Side-chain chemistry of a minibinder against a nucleotidyl transferase domain

The site on this target, a polymerase nucleotidyl transferase domain-containing protein from Gammaproteobacteria, mixes oily and aromatic side chains with charged and amide groups, mostly on helices. A binder has to cover the nonpolar surface without stranding polar groups away from water or a partner.

Target sequence: MAADYEPLLDAGIHPMSVPDMKEMLVDAFNDGKEHREYLYSRLHVFLENLAQLIGRPFRVWIDGSFLSNKPEPADVDLVVIAEARCLNALGEQEKEALRQIFGTERQTVKQRFSCDVYLMLEGDADQERYWRNLFGHDRDGRPKGIVEVGL

The starting binder has 69 residues, with three helices and a long loop after the first: DEDVENFRKLLNEFQGDGPFGKDAPPKEPTPESLREFDILFAAIRIAASGPMTFREALRELRALAEAAS

Backbone model:
């Protein structure tokens, strides 16, 4: 069994600014800093492109070993949280792009951006409970913290 | 309400087996799917700069890719 790494954050959802998130996940590390800079840069590019596709605002929950003291996490796990009204207003080509990014081409997203991405609707209580429970616990079921950023 | 339900239907469609699909593995990338994905993201960037729309940028990039193949 792989050893667990210590979480960076106490249990719960931790809203923070993008610069504060970068400081915690990248700038504060000595060991593995270059790898973490790479992951962060790919995350940033993905989120910037997503914002251009679907517009602002939206929120993102971030989790996974990236939020632990593991020096070289493999990828970044994230859930994009967007309003249904905003997504429904998109053109058909933009909606098709969403089907590719969050569906048929998720493995391509992971290869290009090192991001394991999911989408949920703002206000969907069932999906919010699901992702909060999944992201908010380690593999042993112990509570851990996750990051929320607004974009 | 009606907007929420319409998008919920699209979300189920977007994610194939859905975010909770445990039985079907995600599709593995191919050279063709990677090329189409790169075109998709290039079109996003072009449309952000204007005046070309996302639809127009996709069409133009796909046409250029066909001519080059």
């Amino acid at each position: 069994m792989a050893a667990d790494y210590e979480p960076l954050l106490d249990a719960g959802i931790h809203p923070m600014s993008v610069p504060d998130m970068k400081e915690m996940l990248v700038d504060a590390f000595n060991d593995g800093k270059e790898h973490r800079e790479y992951l962060y840069s790919r995350l940033h590019v993905f989120l910037e492109n997503l914002a251009q596709l679907i517009g602002r605002p939206f929120r993102v929950w971030i989790d996974g070993s990236f939020l632990s003291n593991k020096p070289e996490p493999a990828d970044v796990d994230l859930v994009v949280i967007a309003e249904a009204r905003c997504l429904n207003a998109l053109g058909e080509q933009e909606k098709e792009a969403l089907r590719q990014i969050f569906g048929t081409e998720r493995q391509t997203v992971k290869q290009r951006f090192s991001c394991d991405v999911y989408l949920m609707l703002e206000g969907d209580a069932d999906q919010e409970r699901y992702w909060r429970n999944l992201f908010g616990h380690d593999r042993d079921g112990r509570p851990k913290g996750i990051v929320e950023v607004g974009l | 309400d009606e907007d929420v339900e319409n998008f919920r239907k699209l979300l189920n469609e977007f994610q194939g087996d859905g975010p909770f699909g445990k039985d079907a593995p995600p599709k593995e990338p191919t050279p063709e799917s990677l090329r189409e994905f790169d075109i998709l993201f290039a079109a996003i960037r072009i449309a952000a700069s204007g005046p070309m729309t996302f639809r127009e940028a996709l069409r133009e990039l796909r046409a250029l890719a066909e001519a080059a193949s």

All structures and binding outcomes here come from a prediction model, and none is measured. Each step mutates the best design so far and is compared with it. Mutations are always in the binder, and the partners they contact are in the target.

Step 1 is Gln15Glu + Ile44Tyr, which the model says likely diminishes binding greatly. Gln15 donates a hydrogen bond to the backbone of the target's Leu119, and Ile44 rests against its Asn49, Gln52 and Leu53. Glutamate cannot ordinarily donate that bond, and tyrosine may be too bulky, but the variant has no reliable pose in which to check either idea.

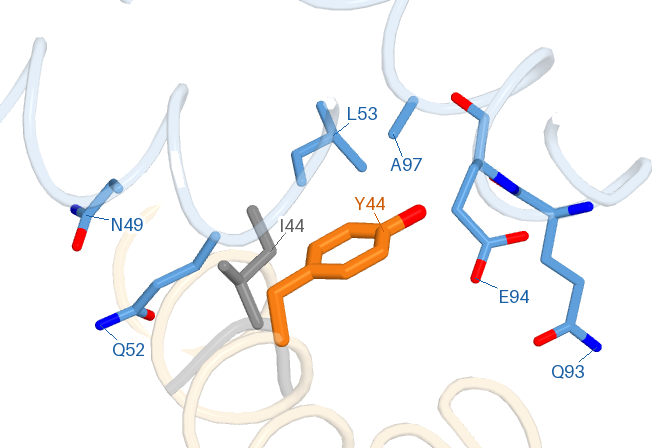
Ile44Tyr near the target's Asn49, Gln52 and Leu53, with the old side chain gray, the new one orange and target residues blue. Only one of the repeated predictions is pictured each time, with dashes for its possible hydrogen bonds; a bond that most other predictions lack is treated as absent in the text.

In step 2, Arg8His + Asp38Ala + Leu40Ser + Leu58Met is predicted to be a far worse binder. The model cannot place it with confidence. The mutations remove the groups that form salt bridges from Arg8 to the target's Asp124 and from Asp38 to its Arg112, and shrink the leucine covering its Ala97 and Gln100. Any of these losses could matter.

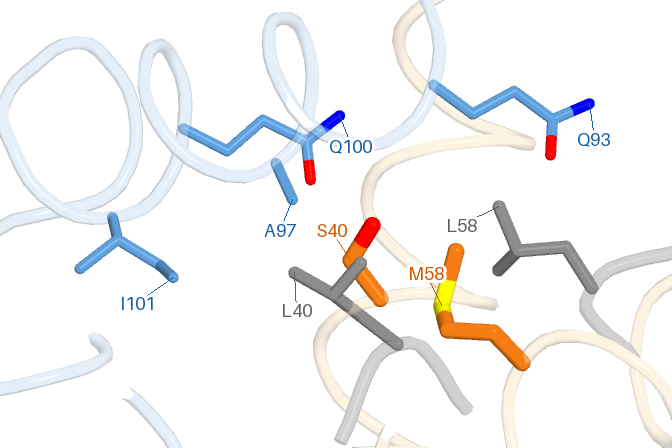
Leu40Ser and Leu58Met beside the target's Gln93, Ala97, Gln100 and Ile101.

Under Pro19Leu, step 3, predicted affinity holds about steady. This loop position trades the target's Trp131 for Tyr130, while the binder's Leu10 picks up Arg99. One aromatic neighbor seems about as useful as the other, and the starting design stays.

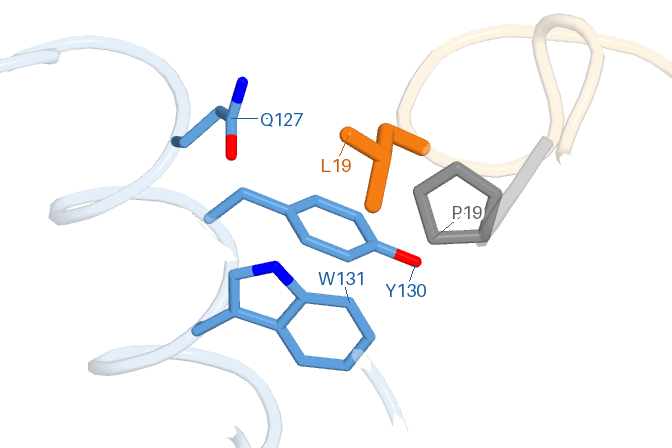
Pro19Leu near the target's Tyr130 and Trp131, with the old binder laid onto the new pose.

Step 4, Phe20Trp + Phe41Tyr + Ala48Asn + Arg55Leu, is expected to weaken binding sharply and gives no trustworthy pose. Phe41, in the second helix, sits among the target's Phe46, Asn49, Ile101 and Phe113, where an added hydroxyl might be costly to bury. The other mutations disturb contacts with Tyr130, Gln52 and Gln93, so the cause stays open.

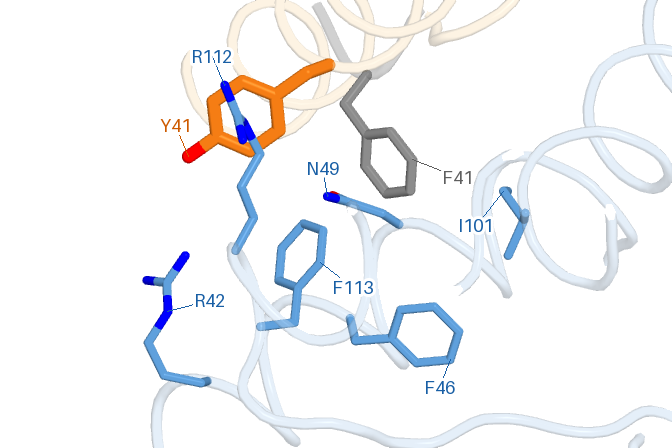
Phe41Tyr among the target's Phe46, Asn49, Ile101 and Phe113.

In step 5, Leu10His + Lys27Tyr + Leu40Met + Phe54His is modelled as a worse binder, with an uncertain placement. Lys27 gives up the charge that pairs with the target's Glu105. A smaller, more polar ring replaces Phe54, which lies across Leu53, Gln93, Glu94 and Ala97. Both are plausible costs, though neither is isolated.

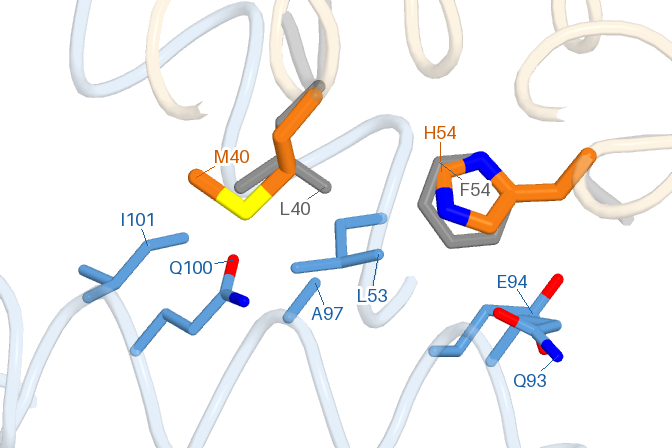
Phe54His and Leu40Met near the target's Leu53, Gln93, Ala97 and Gln100.

Under Phe7Ile, step 6, computed affinity hardly moves. Isoleucine keeps the target's Leu87, Asn88 and Leu121 but lets go of Ala84 and Leu119. Elsewhere, the binder gains contact with Tyr118 and loses it with Tyr130 and Gln100. The ring at position 7 appears dispensable, but the mutation is not kept.

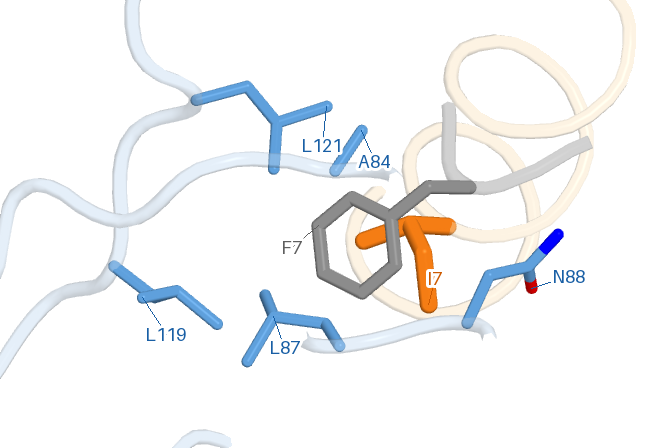
Phe7Ile against the target's Ala84, Leu87, Asn88, Leu119 and Leu121.

Step 7, Gly18Pro + Pro19Leu + Pro26Val + Arg55Lys, likely enhances binding, according to the model. Gly18 has no lasting partner, whereas Pro18 meets the target's Tyr130 and Trp131. Leu19 also reaches Tyr130 as the binder's Phe20 leaves it. Val26 and Lys55 keep their predecessors' partners, Gln107 and Gln93. Proline suits aromatic faces and may stiffen the loop, and Pro19Leu alone was neutral, so Pro18 is a reasonable but unproven explanation. All four mutations carry forward.

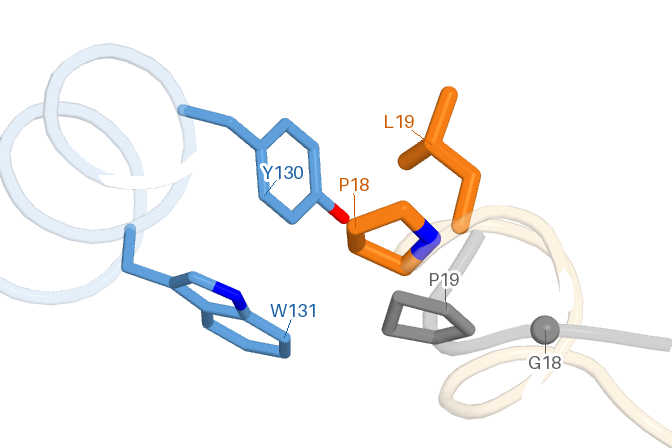
Gly18Pro and Pro19Leu beside the target's Tyr130 and Trp131, with the old binder laid onto the new pose.

In step 8, Phe7Ala + Leu10Phe is predicted to be a better binder than the best design so far. Leu10 only grazes the target's Lys95, but Phe10 lies against Lys95, Leu98 and Arg99, whose carbon chains can cradle a ring. Ala7 gives up Leu87 and Asn88, touching Ala84 and Leu121 instead, and the binder's Glu13 regains a salt bridge with Arg99. Moving the bulk one helical turn along seems to fit the surface better. Both mutations are kept.

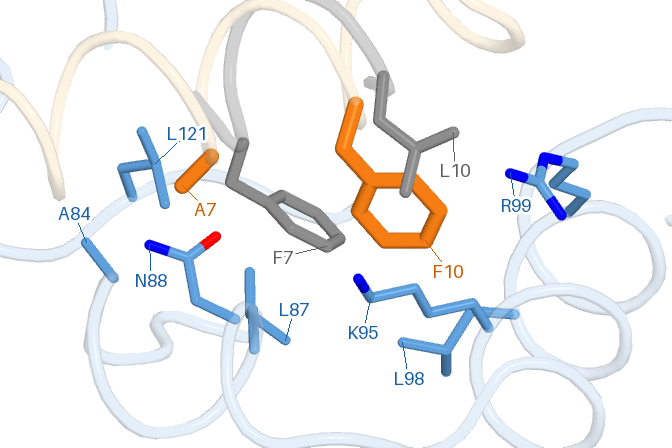
Phe7Ala and Leu10Phe near the target's Ala84, Lys95, Leu98, Arg99 and Leu121.

Under Phe41Met + Ile44Arg, step 9, predicted affinity drops steeply. Met41 retains the target's Asn49 but loses Phe46, Ile101 and Phe113, and Arg44 keeps only Leu53. The binder's Phe54 also slips off Leu53 and Ala97. Losing a ring while adding a charge apparently loosens this whole nonpolar patch.

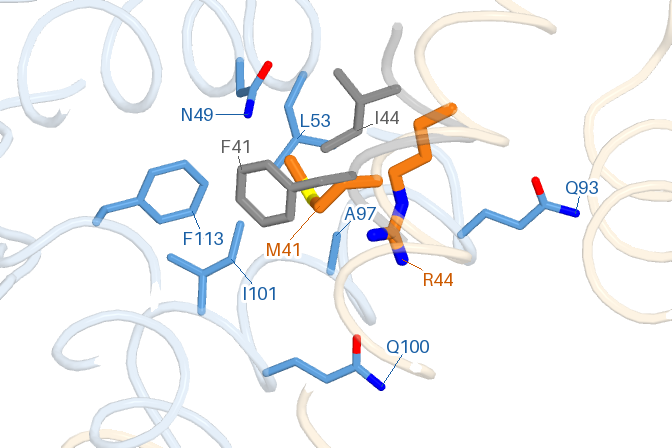
Phe41Met and Ile44Arg near the target's Asn49, Leu53, Ile101 and Phe113.

Step 10, Phe14Met + Leu19Glu + Asp38Glu + Phe41Met, is predicted to reduce binding by a wide margin. Met14 holds the target's Arg99 and gains Leu98, but leaves Phe102, Gly103 and Leu119. Met41 loses Phe46, and Glu19 scarcely reaches Tyr130. Glu38 preserves the salt bridge to Arg112, so lost nonpolar coverage is the likelier cause.

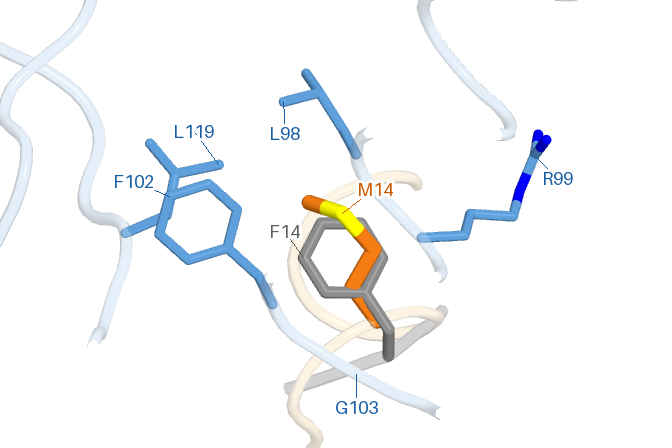
Phe14Met beside the target's Leu98, Arg99, Phe102, Gly103 and Leu119.

In step 11, Pro18Ser + Phe41Trp + Ile44Ser + Ala48Asn comes out as a much worse predicted binder. Trp41 has no stable target contact, perhaps because it is too large for the space phenylalanine fills, and Asn48 loses the target's Gln52. Ser18 and Ser44 form hydrogen bonds with Tyr130 and Asn49, but Leu53 loses its contact with position 44. The new bonds do not seem to repay the lost packing.

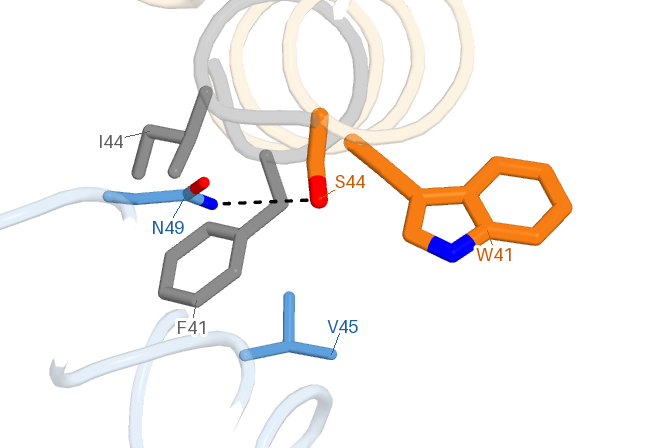
Phe41Trp and Ile44Ser near the target's Val45 and Asn49, with the old binder laid onto the new pose.

Under Phe10Met + Leu19Ile + Phe41Gln + Phe54Tyr, step 12, modelled affinity falls a long way. Gln41 hydrogen-bonds to the target's Asn49 and still touches Phe113, but abandons Phe46 and Ile101. Met10 loses Leu98 and Arg99, and Tyr54 loses Ala97, while Ile19 adds Asp126 and Gln127. With three phenylalanines replaced together, the cost cannot be pinned on one.

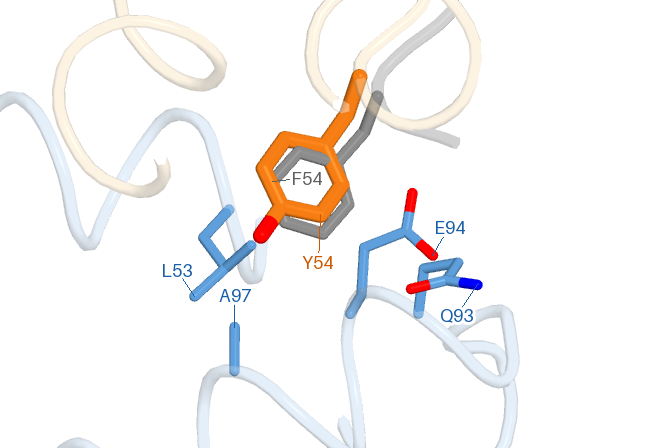
Phe54Tyr against the target's Leu53, Gln93, Glu94 and Ala97.

Step 13, Val26Ile, is predicted to have no real effect on binding. Valine touches the target's Arg106 and Gln107, and isoleucine only Gln107. The extra carbon finds no new partner, and valine stays.

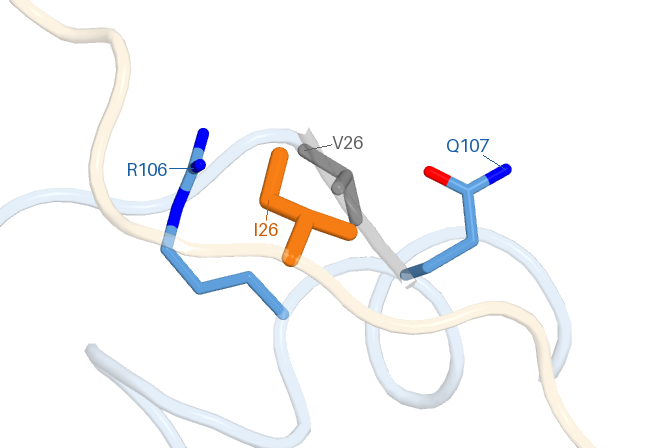
Val26Ile beside the target's Arg106 and Gln107.

In step 14, Phe10Gln + Ile44Met is computed to be a far poorer binder. Met44 keeps isoleucine's partners, the target's Asn49 and Leu53. Gln10 leaves Lys95, Leu98 and Arg99 to hydrogen-bond with Asn88 and the Leu87 backbone, and the binder's Phe14 comes off Phe102 and Gly103. This suggests that Phe10 helps seat the first helix, although a cost from Met44 is not excluded.

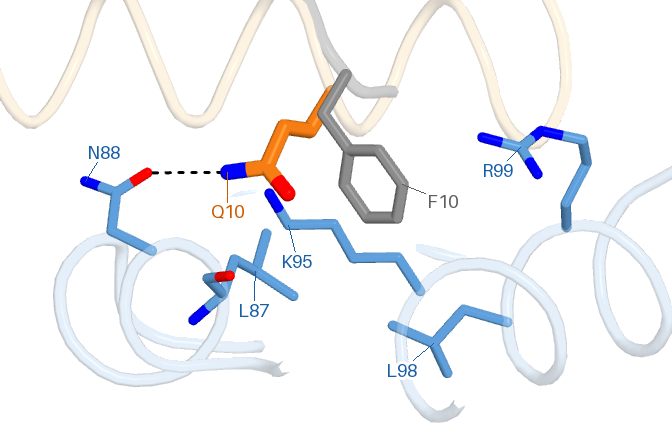
Phe10Gln near the target's Leu87, Asn88, Lys95, Leu98 and Arg99.

Under Lys27Asn, step 15, predicted affinity goes up. In the best design so far, Lys27 lacks its original salt bridge and merely brushes the target's Gln107. Asn27 settles against Glu105, hydrogen-bonds to it, and forms a backbone-to-backbone bond with Thr104. The binder's Ser33 gains a hydrogen bond to Thr108, and Leu40 reaches Ile101. The shorter amide probably lets the loop lie closer, and it is kept.

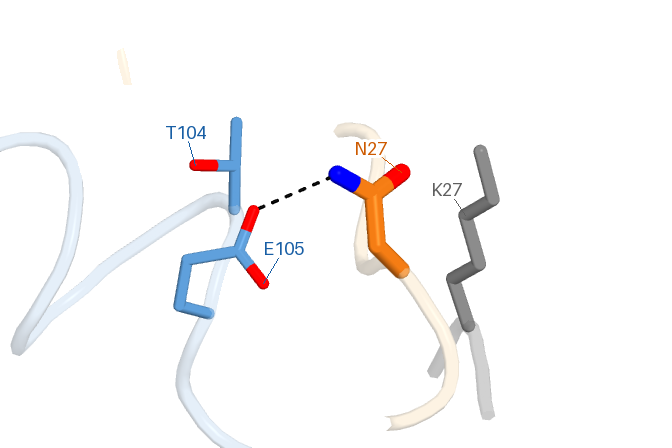
Lys27Asn beside the target's Thr104 and Glu105.

Step 16, Ala7Phe + Phe37Tyr, likely diminishes binding greatly, from what the model says. Tyr37 hydrogen-bonds to the target's backbone at Gln100, Ile101 and Glu105, but leaves Arg112 and Phe113, as though the hydroxyl pulls the ring from its seat. Phe7 regains Leu87 and Asn88 while the binder's Leu11 loses Met120. Earlier designs tolerate Phe7, but it may crowd the helix now that Phe10 is present. Neither mutation is kept.

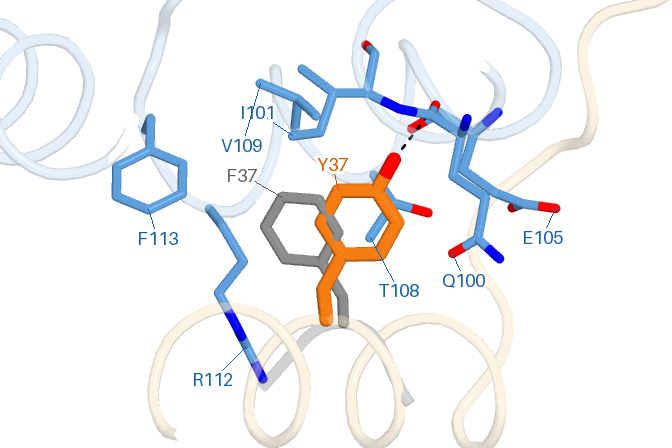
Phe37Tyr among the target's Gln100, Ile101, Glu105, Arg112 and Phe113.

The best design overall comes from step 15 and carries Phe7Ala + Leu10Phe + Gly18Pro + Pro19Leu + Pro26Val + Lys27Asn + Arg55Lys. It is predicted to bind far better than the start, with a confidently modelled interface.

Final sequence: DEDVENARKFLNEFQGDPLFGKDAPVNEPTPESLREFDILFAAIRIAASGPMTFKEALRELRALAEAAS

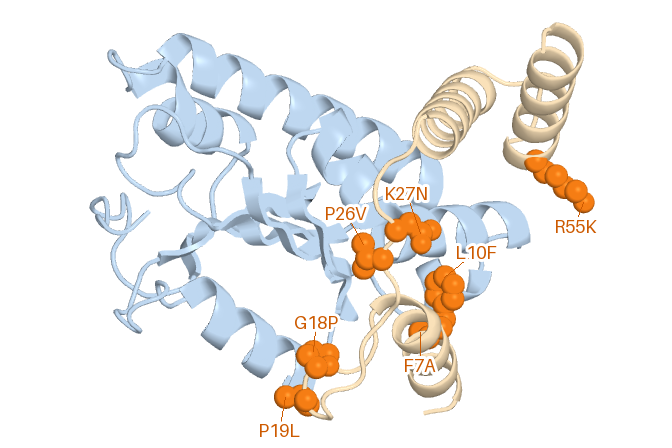
The final complex, with the target pale blue, the binder pale orange and side chains that differ from the start as orange spheres.

The predictions favor a binder anchored by phenylalanines. On the first helix, Phe10 and Phe14 cover the target from Lys95 to Gly103, with a small residue at position 7 and Leu11 against the strand around Met120. On the second, Phe37 meets the target's Val109, Arg112 and Phe113, Phe41 sits among Phe46, Ile101 and Phe113, and Ile44 covers Leu53. On the third, Phe54 spans the target's Leu53 and Ala97. Every variant that replaces one of these rings or Ile44 fares worse, though always alongside other mutations.

In the loop, the predictions favor nonpolar Pro18 and Leu19 against the target's Tyr130, and a short amide at position 27 beside its Thr104 and Glu105, the one gain traced to a single mutation. Position 26 accepts valine or isoleucine. Salt bridges from Arg8, Glu13 and Asp38 to the target's Asp124, Arg99 and Arg112 remain in place. The changes to avoid are enlarging, shrinking or adding polarity to the anchors, since new hydrogen bonds there repeatedly accompany lost packing and weaker predicted binding.